Researcher: The target is a saposin B-type domain-containing protein from Chitinophaga, possibly just one domain of it.

Target sequence: MEITFHILLHLKTMDGHENFGKFCMGHDREAAESIFHQLKGNSNVTDQCGLCLEFIEMHDNLPYNIRLMSCTLDQLAENVKIITKETFKRFAV

Starting nanobody, numbered sequentially along the chain: QVQLQESGGGLVQAGGSLRLSCAVSGISVSRLTFYWYRQAPGKQRELVAIIRRFGPPVYADSAKGRFTISRDNTKNTVYLQMDNLKPEDTAVYYCNANLQGVNYWGQGTQVTVSS

Structure prediction before any mutation:
């Protein structure tokens, strides 16, 4: 059984929310959770959320734990910078 | 207080259908990620289906093509439609809701599929 962490980016469309991006956060729970907690946004995600980040703990191909955050476009830009910087600091390759 | 109440279980003949309900109080179902689990006698609890707030539902291999998870925001209820039931589907079915890492569980509803 392989446990992996992901952050998915969702945009609201006429047919609901669609995934438009994914960050692979690796296998380290503490590292992945630490990065997600640094992100800017609102954890009280409403139905009117246009842009949403979804933090997923995957066990093989099944999502087991999910957390959500809504953000603005400006916050998304800041969040991508945070994810990139923290991932690069921890990157083995 | 968030509370989950399952219903809709029962006895059904193989090939039949059941719809399980998970009625939610204390919070809108639109804010939650929902899981259906099942546990057969002598077996470990297994994941059956997930409905996320965003993105498509996900199904375990045993459920694909036969089961459908859905959400009704007006009734504040999550459903598991189970079609083409098999004796192997006999189990106690549990709904589980997740809100930002906090889990809420129902009490379970028995589903029995006779041959």
């Amino acid at each position: 059984m392989e446990i992996t962490f992901h952050i998915l980016l969702h945009l609201k469309t006429m047919d609901g929310h669609e995934n438009f991006g994914k960050f692979c956060m690796g296998h380290d729970r503490e590292a992945a959770e630490s990065i997600f907690h640094q992100l800017k946004g609102n954890s009280n995600v409403t139905d009117q959320c246009g842009l949403c980040l979804e933090f997923i703990e995957m066990h093989d191909n099944l999502p087991y734990n999910i957390r959500l955050m809504s953000c603005t476009l400006d916050q998304l830009a800041e969040n991508v910078k945070i994810i990139t910087k923290e991932t690069f600091k921890r990157f083995a390759v | 207080q968030v509370q989950l109440q399952e219903s809709g279980g029962g006895l059904v003949q193989a090939g039949g259908s059941l719809r399980l309900s998970c009625a939610v109080s204390g919070i809108s179902v639109s804010r939650l990620t929902f899981y259906w689990y099942r546990q057969a006698p002598g077996k470990q609890r297994e994941l059956v289906a997930i409905i996320r707030r965003f993105g498509p539902p996900v199904y375990a291999d045993s459920a694909k093509g036969r089961f459908t998870i859905s959400r009704d925001n007006t009734k504040n209820t999550v459903y598991l439609q189970m079609d083409n039931l098999k004796p192997e589907d006999t189990a106690v079915y549990y709904c589980n809701a997740n809100l930002q890492g906090v889990n809420y569980w129902g009490q379970g509803t028995q589903v029995t599929v006779s041959s």

Modeller: Every structure and outcome here is computed, and nothing has been measured in a laboratory.

Researcher: What does histidine in place of the binder's Arg52, in CDR2, do?

Modeller: It is expected to hurt. Arg52 forms a salt bridge with the target's Glu54 and lies against its Ile66, whereas the variant cannot be placed reliably. Histidine is shorter and mostly uncharged, so it probably cannot sustain that bridge.

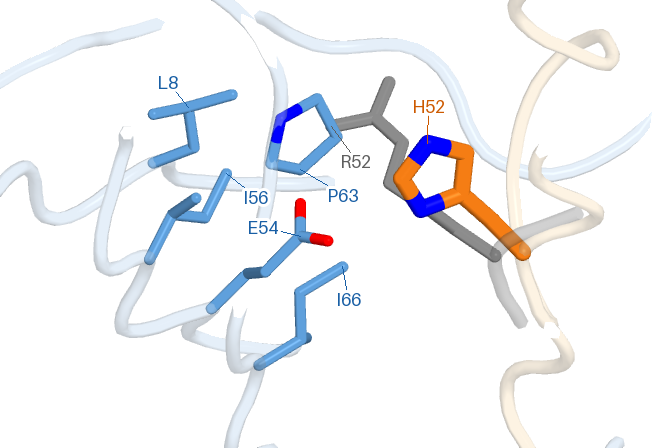
Histidine in place of Arg52 near the target's Glu54 and Ile66, with the old side chain gray, the new one orange and target residues blue. Here and below, any dashes link polar atoms that lie close in one sampled model; the text goes by what most predictions agree on, which may be fewer bonds.

Researcher: What about asparagine in place of Ser30 in CDR1, with isoleucine in place of Phe54 in CDR2?

Modeller: The pair is expected to hurt, so the starting design remains the incumbent. Ser30 hydrogen-bonds to the target's Asp47, and Phe54 nestles among the target's His10, His17, Val45, Cys52 and Leu68. The variant's position is uncertain. Branched isoleucine may fill that pocket less well than a flat ring, but either substitution could be responsible.

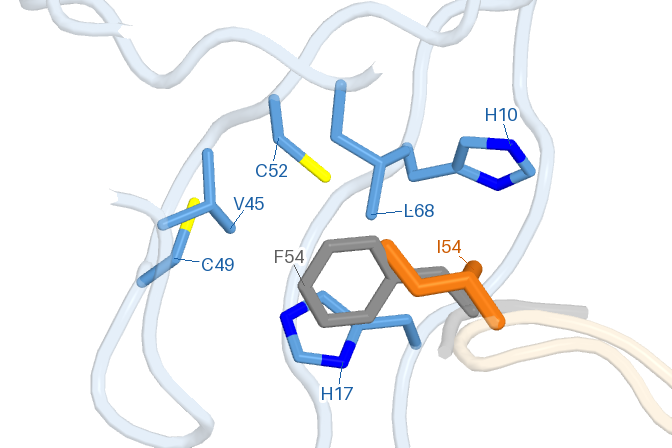
Isoleucine in place of Phe54 among the target's His10, His17, Val45, Cys52 and Leu68.

Researcher: And valine in place of both Thr33 in CDR1 and Gly101 in CDR3?

Modeller: This is expected to help, and both valines are carried forward. Thr33 only grazes the target's Ile66, while Val33 rests against it, plausibly because a methyl suits that hydrophobic neighbour better than a hydroxyl. Gly101 brushes the target's Ile66 and Arg67, and Val101 brushes only Arg67. The binder's Tyr35 also moves its backbone hydrogen bond from the target's Tyr64 to Asn65, and framework Tyr37 meets Tyr64. This variant cannot divide the credit between the valines.

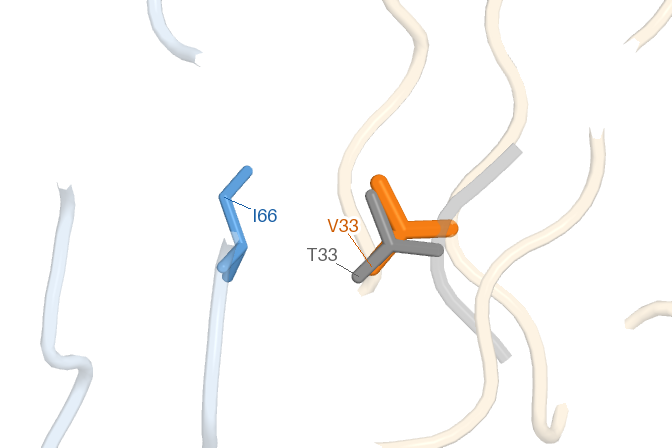
Valine in place of Thr33 beside the target's Ile66.

Researcher: Suppose we put alanine in place of Val33 and isoleucine in place of Phe54.

Modeller: Together they are expected to hurt badly, and no dependable binding arrangement emerges. Alanine offers less surface to the target's Ile66, and isoleucine removes the ring from the pocket around His10 and Leu68. Both may loosen the fit, in unknown proportions.

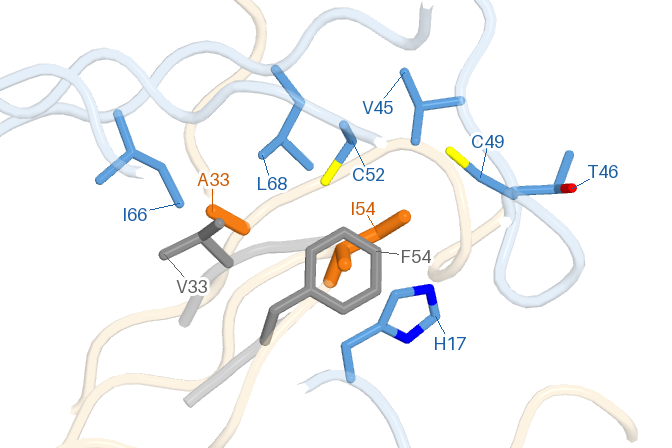
Alanine in place of Val33 and isoleucine in place of Phe54, with the target's Ile66, His17, Val45 and Leu68.

Researcher: How does leucine in place of Val33 fare?

Modeller: It is expected to hurt. Valine sits against the target's Ile66, but with leucine the complex is poorly defined. Both are hydrophobic, so I infer that size and shape matter here, and that leucine may be too long.

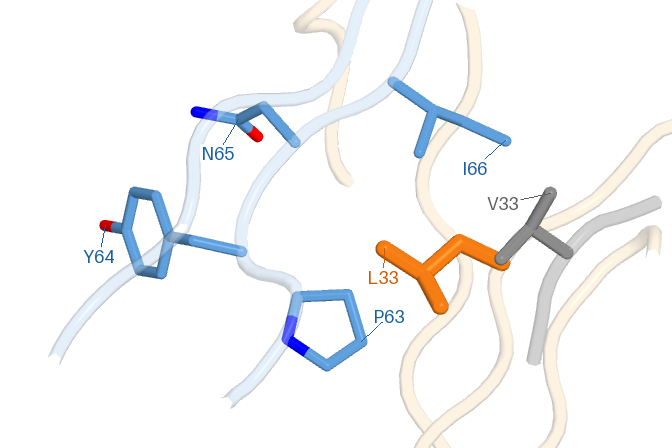
Leucine in place of Val33 near the target's Pro63, Tyr64, Asn65 and Ile66.

Researcher: What happens with isoleucine in place of Arg52?

Modeller: We expect it to hurt a great deal. The new contacts are too uncertain to describe, but isoleucine cannot form arginine's salt bridge with the target's Glu54, however well it might suit Ile66. Taken with histidine, this suggests a need for a long, positively charged side chain.

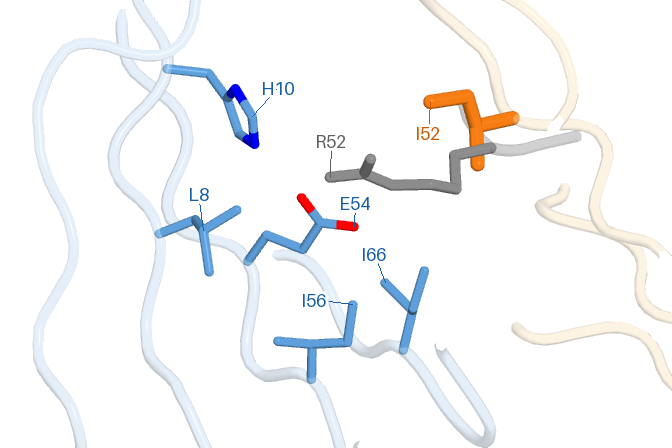
Isoleucine in place of Arg52 near the target's Glu54, Ile56 and Ile66.

Researcher: And arginine in place of Ser30?

Modeller: It is expected to make little difference, and serine stays. In the incumbent, Ser30 only skims the target's Asp47, whereas arginine forms a salt bridge with it. Meanwhile, the binder's Tyr35 shifts its hydrogen bond back from Asn65 to Tyr64, and Tyr37 loses contact with Tyr64. Those changes may offset the bridge, or the charge pair may be worth little in competition with water.

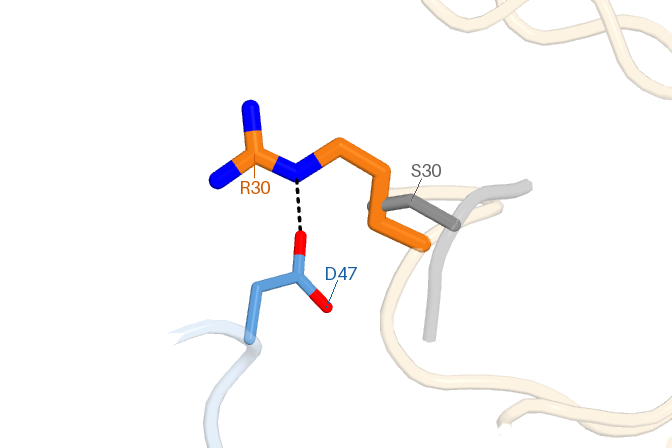
Arginine in place of Ser30 beside the target's Asp47.

Researcher: What about tyrosine in place of Phe54?

Modeller: That is expected to hurt severely. Phenylalanine fits among the target's histidines, Val45, Cys52 and Leu68, yet adding only a hydroxyl leaves the binder without a convincing placement. The pocket may lack room or a hydrogen-bond partner for it. An aromatic ring alone does not seem sufficient.

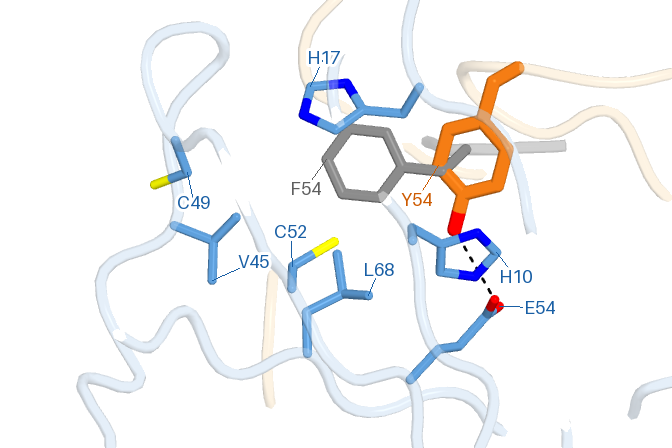
Tyrosine in place of Phe54 among the target's His10, His17, Val45, Cys52 and Leu68.

Researcher: What does glutamine in place of Asn103, in CDR3, do?

Modeller: It is expected to help, and joins the incumbent. Asn103 makes no consistent contact, while the longer glutamine just reaches the target's Asn65. Elsewhere, the binder's Arg31 gains a hydrogen bond to Asn44, and its Tyr35 and Asn98 gain bonds to the backbone of Ile66. The benefit may come more from this settling of the interface than from glutamine's own light touch.

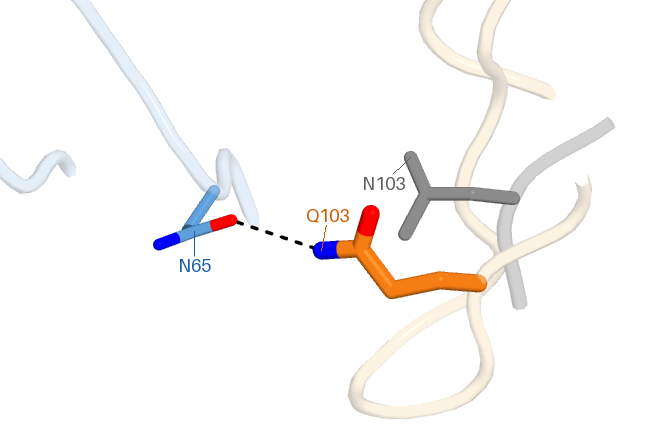
Glutamine in place of Asn103 near the target's Asn65.

Researcher: Consider serine in place of Phe54, with leucine in place of Gln100 in CDR3.

Modeller: The combination is expected to hurt greatly, and its docking is unresolved. In the incumbent, Phe54 fills its pocket, now also touching the target's Cys49, and Gln100 hydrogen-bonds to the backbone of the target's Ser43 and Leu68. Serine would leave the pocket largely empty, and leucine's side chain cannot make hydrogen bonds. Either loss could dominate.

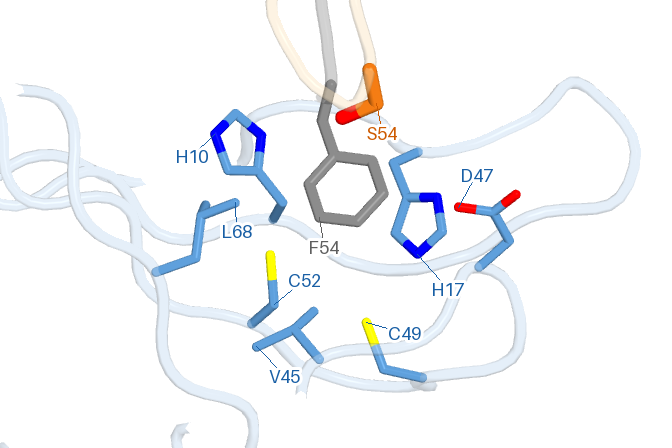
Serine in place of Phe54, overlaid on the earlier design's pose, near the target's His10, His17, Val45 and Leu68.

Researcher: What if serine goes in place of both Tyr35, in CDR1, and Val101?

Modeller: The two are expected to hurt. Tyr35 hydrogen-bonds to the backbone of the target's Asn65 and Ile66, but Ser35 keeps no regular contact, presumably because its hydroxyl falls short. Val101 by now leans on the target's Arg67, which Ser101 hardly reaches. Both positions lose contact, so neither can take all the blame.

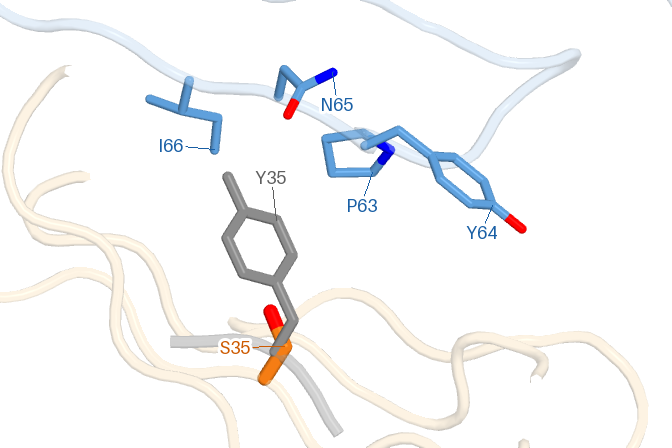
Serine in place of Tyr35 near the target's Tyr64, Asn65 and Ile66.

Researcher: And arginine in place of Tyr35?

Modeller: Expect it to hurt considerably. Arginine hydrogen-bonds to the backbone of the target's Tyr64 instead of Asn65 and Ile66, and the binder's Phe54 loses touch with Cys49. A flexible, charged donor seems a poor replacement for a hydroxyl held on a rigid ring, though the contacts do not fully explain the size of the loss.

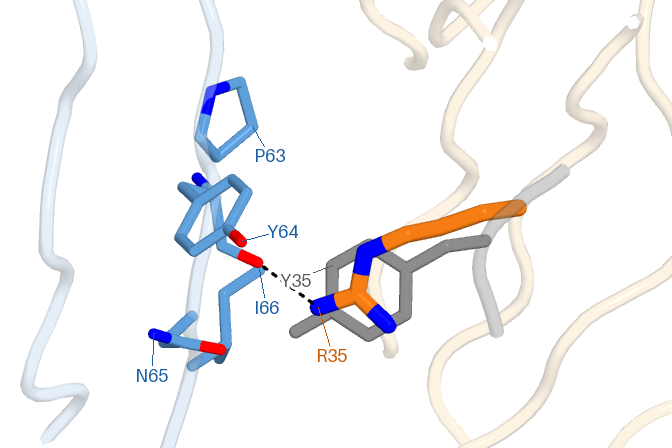
Arginine in place of Tyr35 near the target's Tyr64, Asn65 and Ile66.

Researcher: How about aspartate in place of Asn98, in CDR3?

Modeller: It is expected to hurt sharply. Asn98 hydrogen-bonds to the backbone of the target's Ile66, while the variant has no trustworthy orientation. Aspartate has almost the same shape but trades the amide's donor group for a negative charge. If asparagine donates to a backbone carbonyl, aspartate would turn that attraction into repulsion.

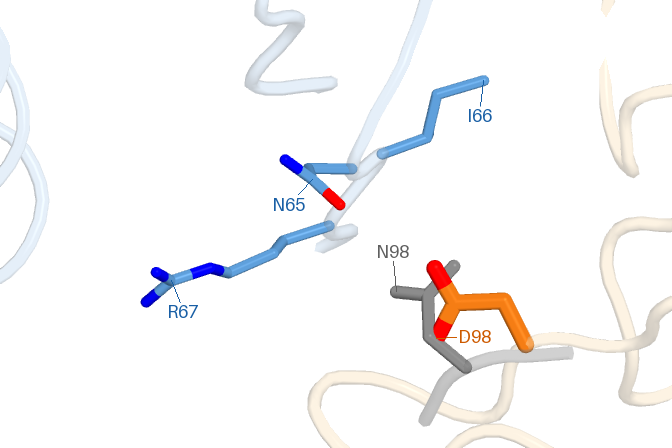
Aspartate in place of Asn98 near the target's Asn65, Ile66 and Arg67.

Researcher: What does phenylalanine in place of Tyr35 give?

Modeller: This substitution is expected to hurt. The ring lies against the target's Tyr64, but the hydrogen bonds to the backbone of Asn65 and Ile66 disappear, as does the contact between the binder's Phe54 and Cys49. With serine and arginine in mind, I infer that the position favors both a hydroxyl and a ring to hold it in place.

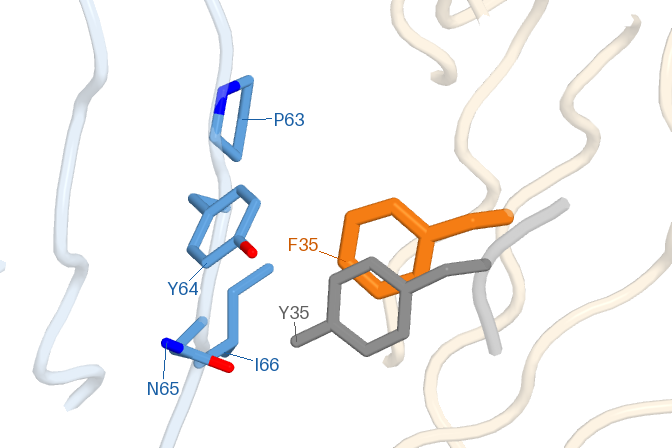
Phenylalanine in place of Tyr35 near the target's Tyr64, Asn65 and Ile66.

Researcher: And threonine in place of Val33, restoring the starting residue?

Modeller: On its own, that is expected to hurt. The close contact with the target's Ile66 fades to a graze, although the binder's Gln100 gains packing against Leu68. Threonine and valine are nearly the same shape, so this suggests that valine's nonpolar character matters. Whether Val101 helps by itself remains open.

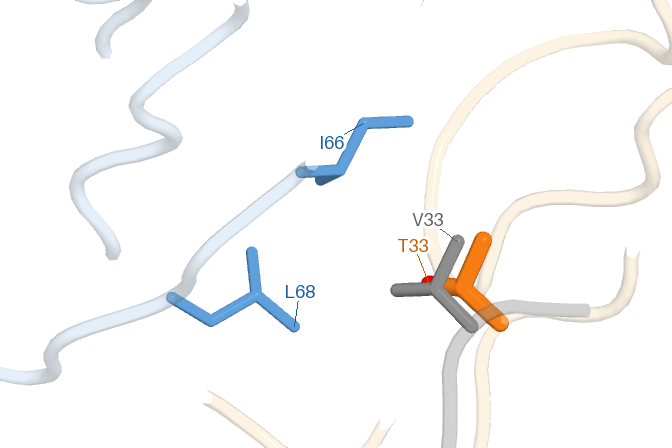
Threonine in place of Val33 near the target's Ile66 and Leu68.

Researcher: What about isoleucine in place of Arg53, in CDR2?

Modeller: It is expected to help, and the variant becomes the incumbent. Arg53 forms a salt bridge with the target's Asp47, hydrogen-bonds to the backbone of Val45, and touches Val45 and Leu68. Isoleucine gives up the polar bonds and simply sits against Asp47 and Leu68. The contacts alone do not explain the gain, though a compact hydrophobic group may settle beside Leu68 at less cost than a flexible, charged one.

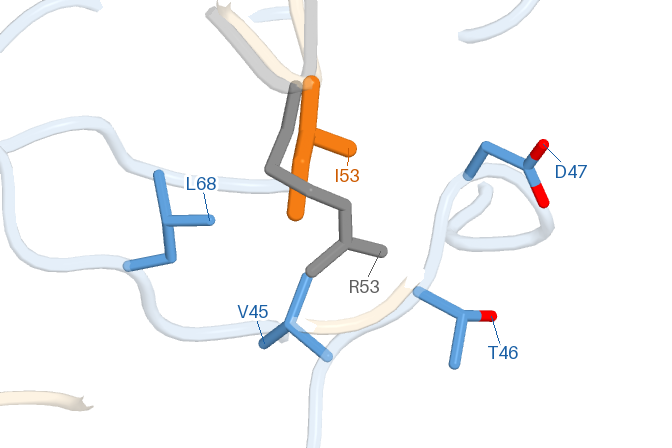
Isoleucine in place of Arg53 near the target's Val45, Asp47 and Leu68.

Researcher: And valine in place of Ile50, also in CDR2?

Modeller: That is expected to help substantially, and it is kept. Both side chains rest against the target's Pro63, but with valine, the binder's framework Ala60 also meets Leu62. Removing one carbon may let the surfaces sit closer, although the visible change is modest for so large an effect.

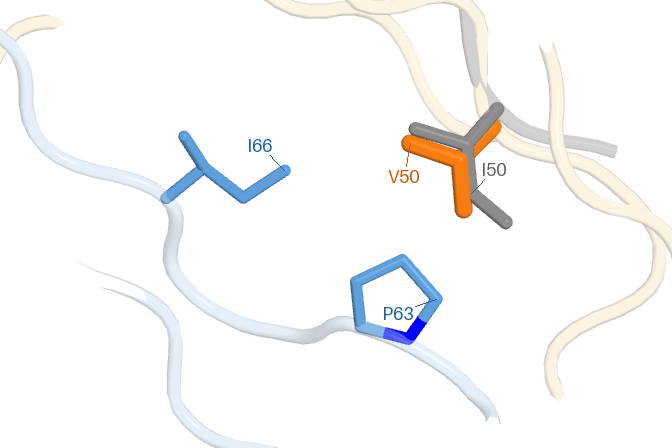
Valine in place of Ile50 near the target's Pro63 and Ile66.

Researcher: Which design comes out best overall?

Modeller: The one carrying Val33, Val50, Ile53, Val101 and Gln103. Its interface is confidently modelled, and it is predicted to bind far better than the starting design.

Final sequence: QVQLQESGGGLVQAGGSLRLSCAVSGISVSRLVFYWYRQAPGKQRELVAVIRIFGPPVYADSAKGRFTISRDNTKNTVYLQMDNLKPEDTAVYYCNANLQVVQYWGQGTQVTVSS

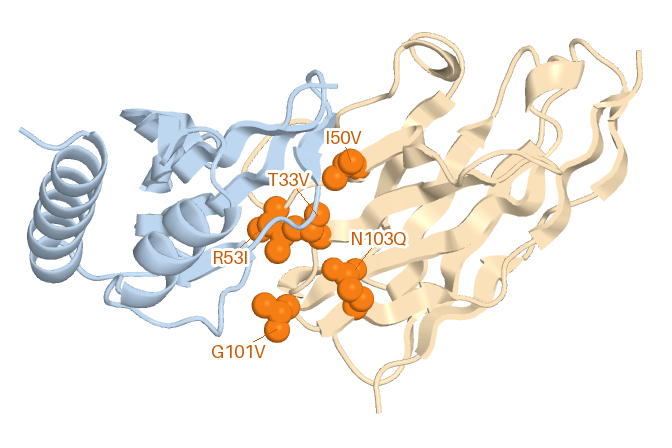
The whole final complex, with the target pale blue, the binder pale orange and side chains that differ from the start as orange spheres.

Researcher: So what does this target want from a binder?

Modeller: The predictions favor phenylalanine at binder position 54, in the pocket formed by the target's His10, His17, Val45, Cys49, Cys52 and Leu68, with arginine at 52 pairing with the target's Glu54. Along the backbone of Asn65 and Ile66, they favor the binder's Tyr35 hydroxyl and Asn98 amide, with Gln103 bonding to Asn65. Gln100 bonds to the backbone of Ser43 and Leu68, and Val101 meets Arg67, though neither is varied alone.

Compact hydrophobic side chains do best at 33 against Ile66, at 50 against Pro63, and at 53 against Leu68. Framework Tyr37, Leu47 and Ala60 cover the target's Leu62 and Tyr64.

The predictions argue against a polar or longer side chain at 33, losing the charge at 52, adding a hydroxyl at 54, replacing Tyr35, or putting an acid at 98. They also give no reason to chase a salt bridge with Asp47, since gaining one changes little and an improved variant gives one up.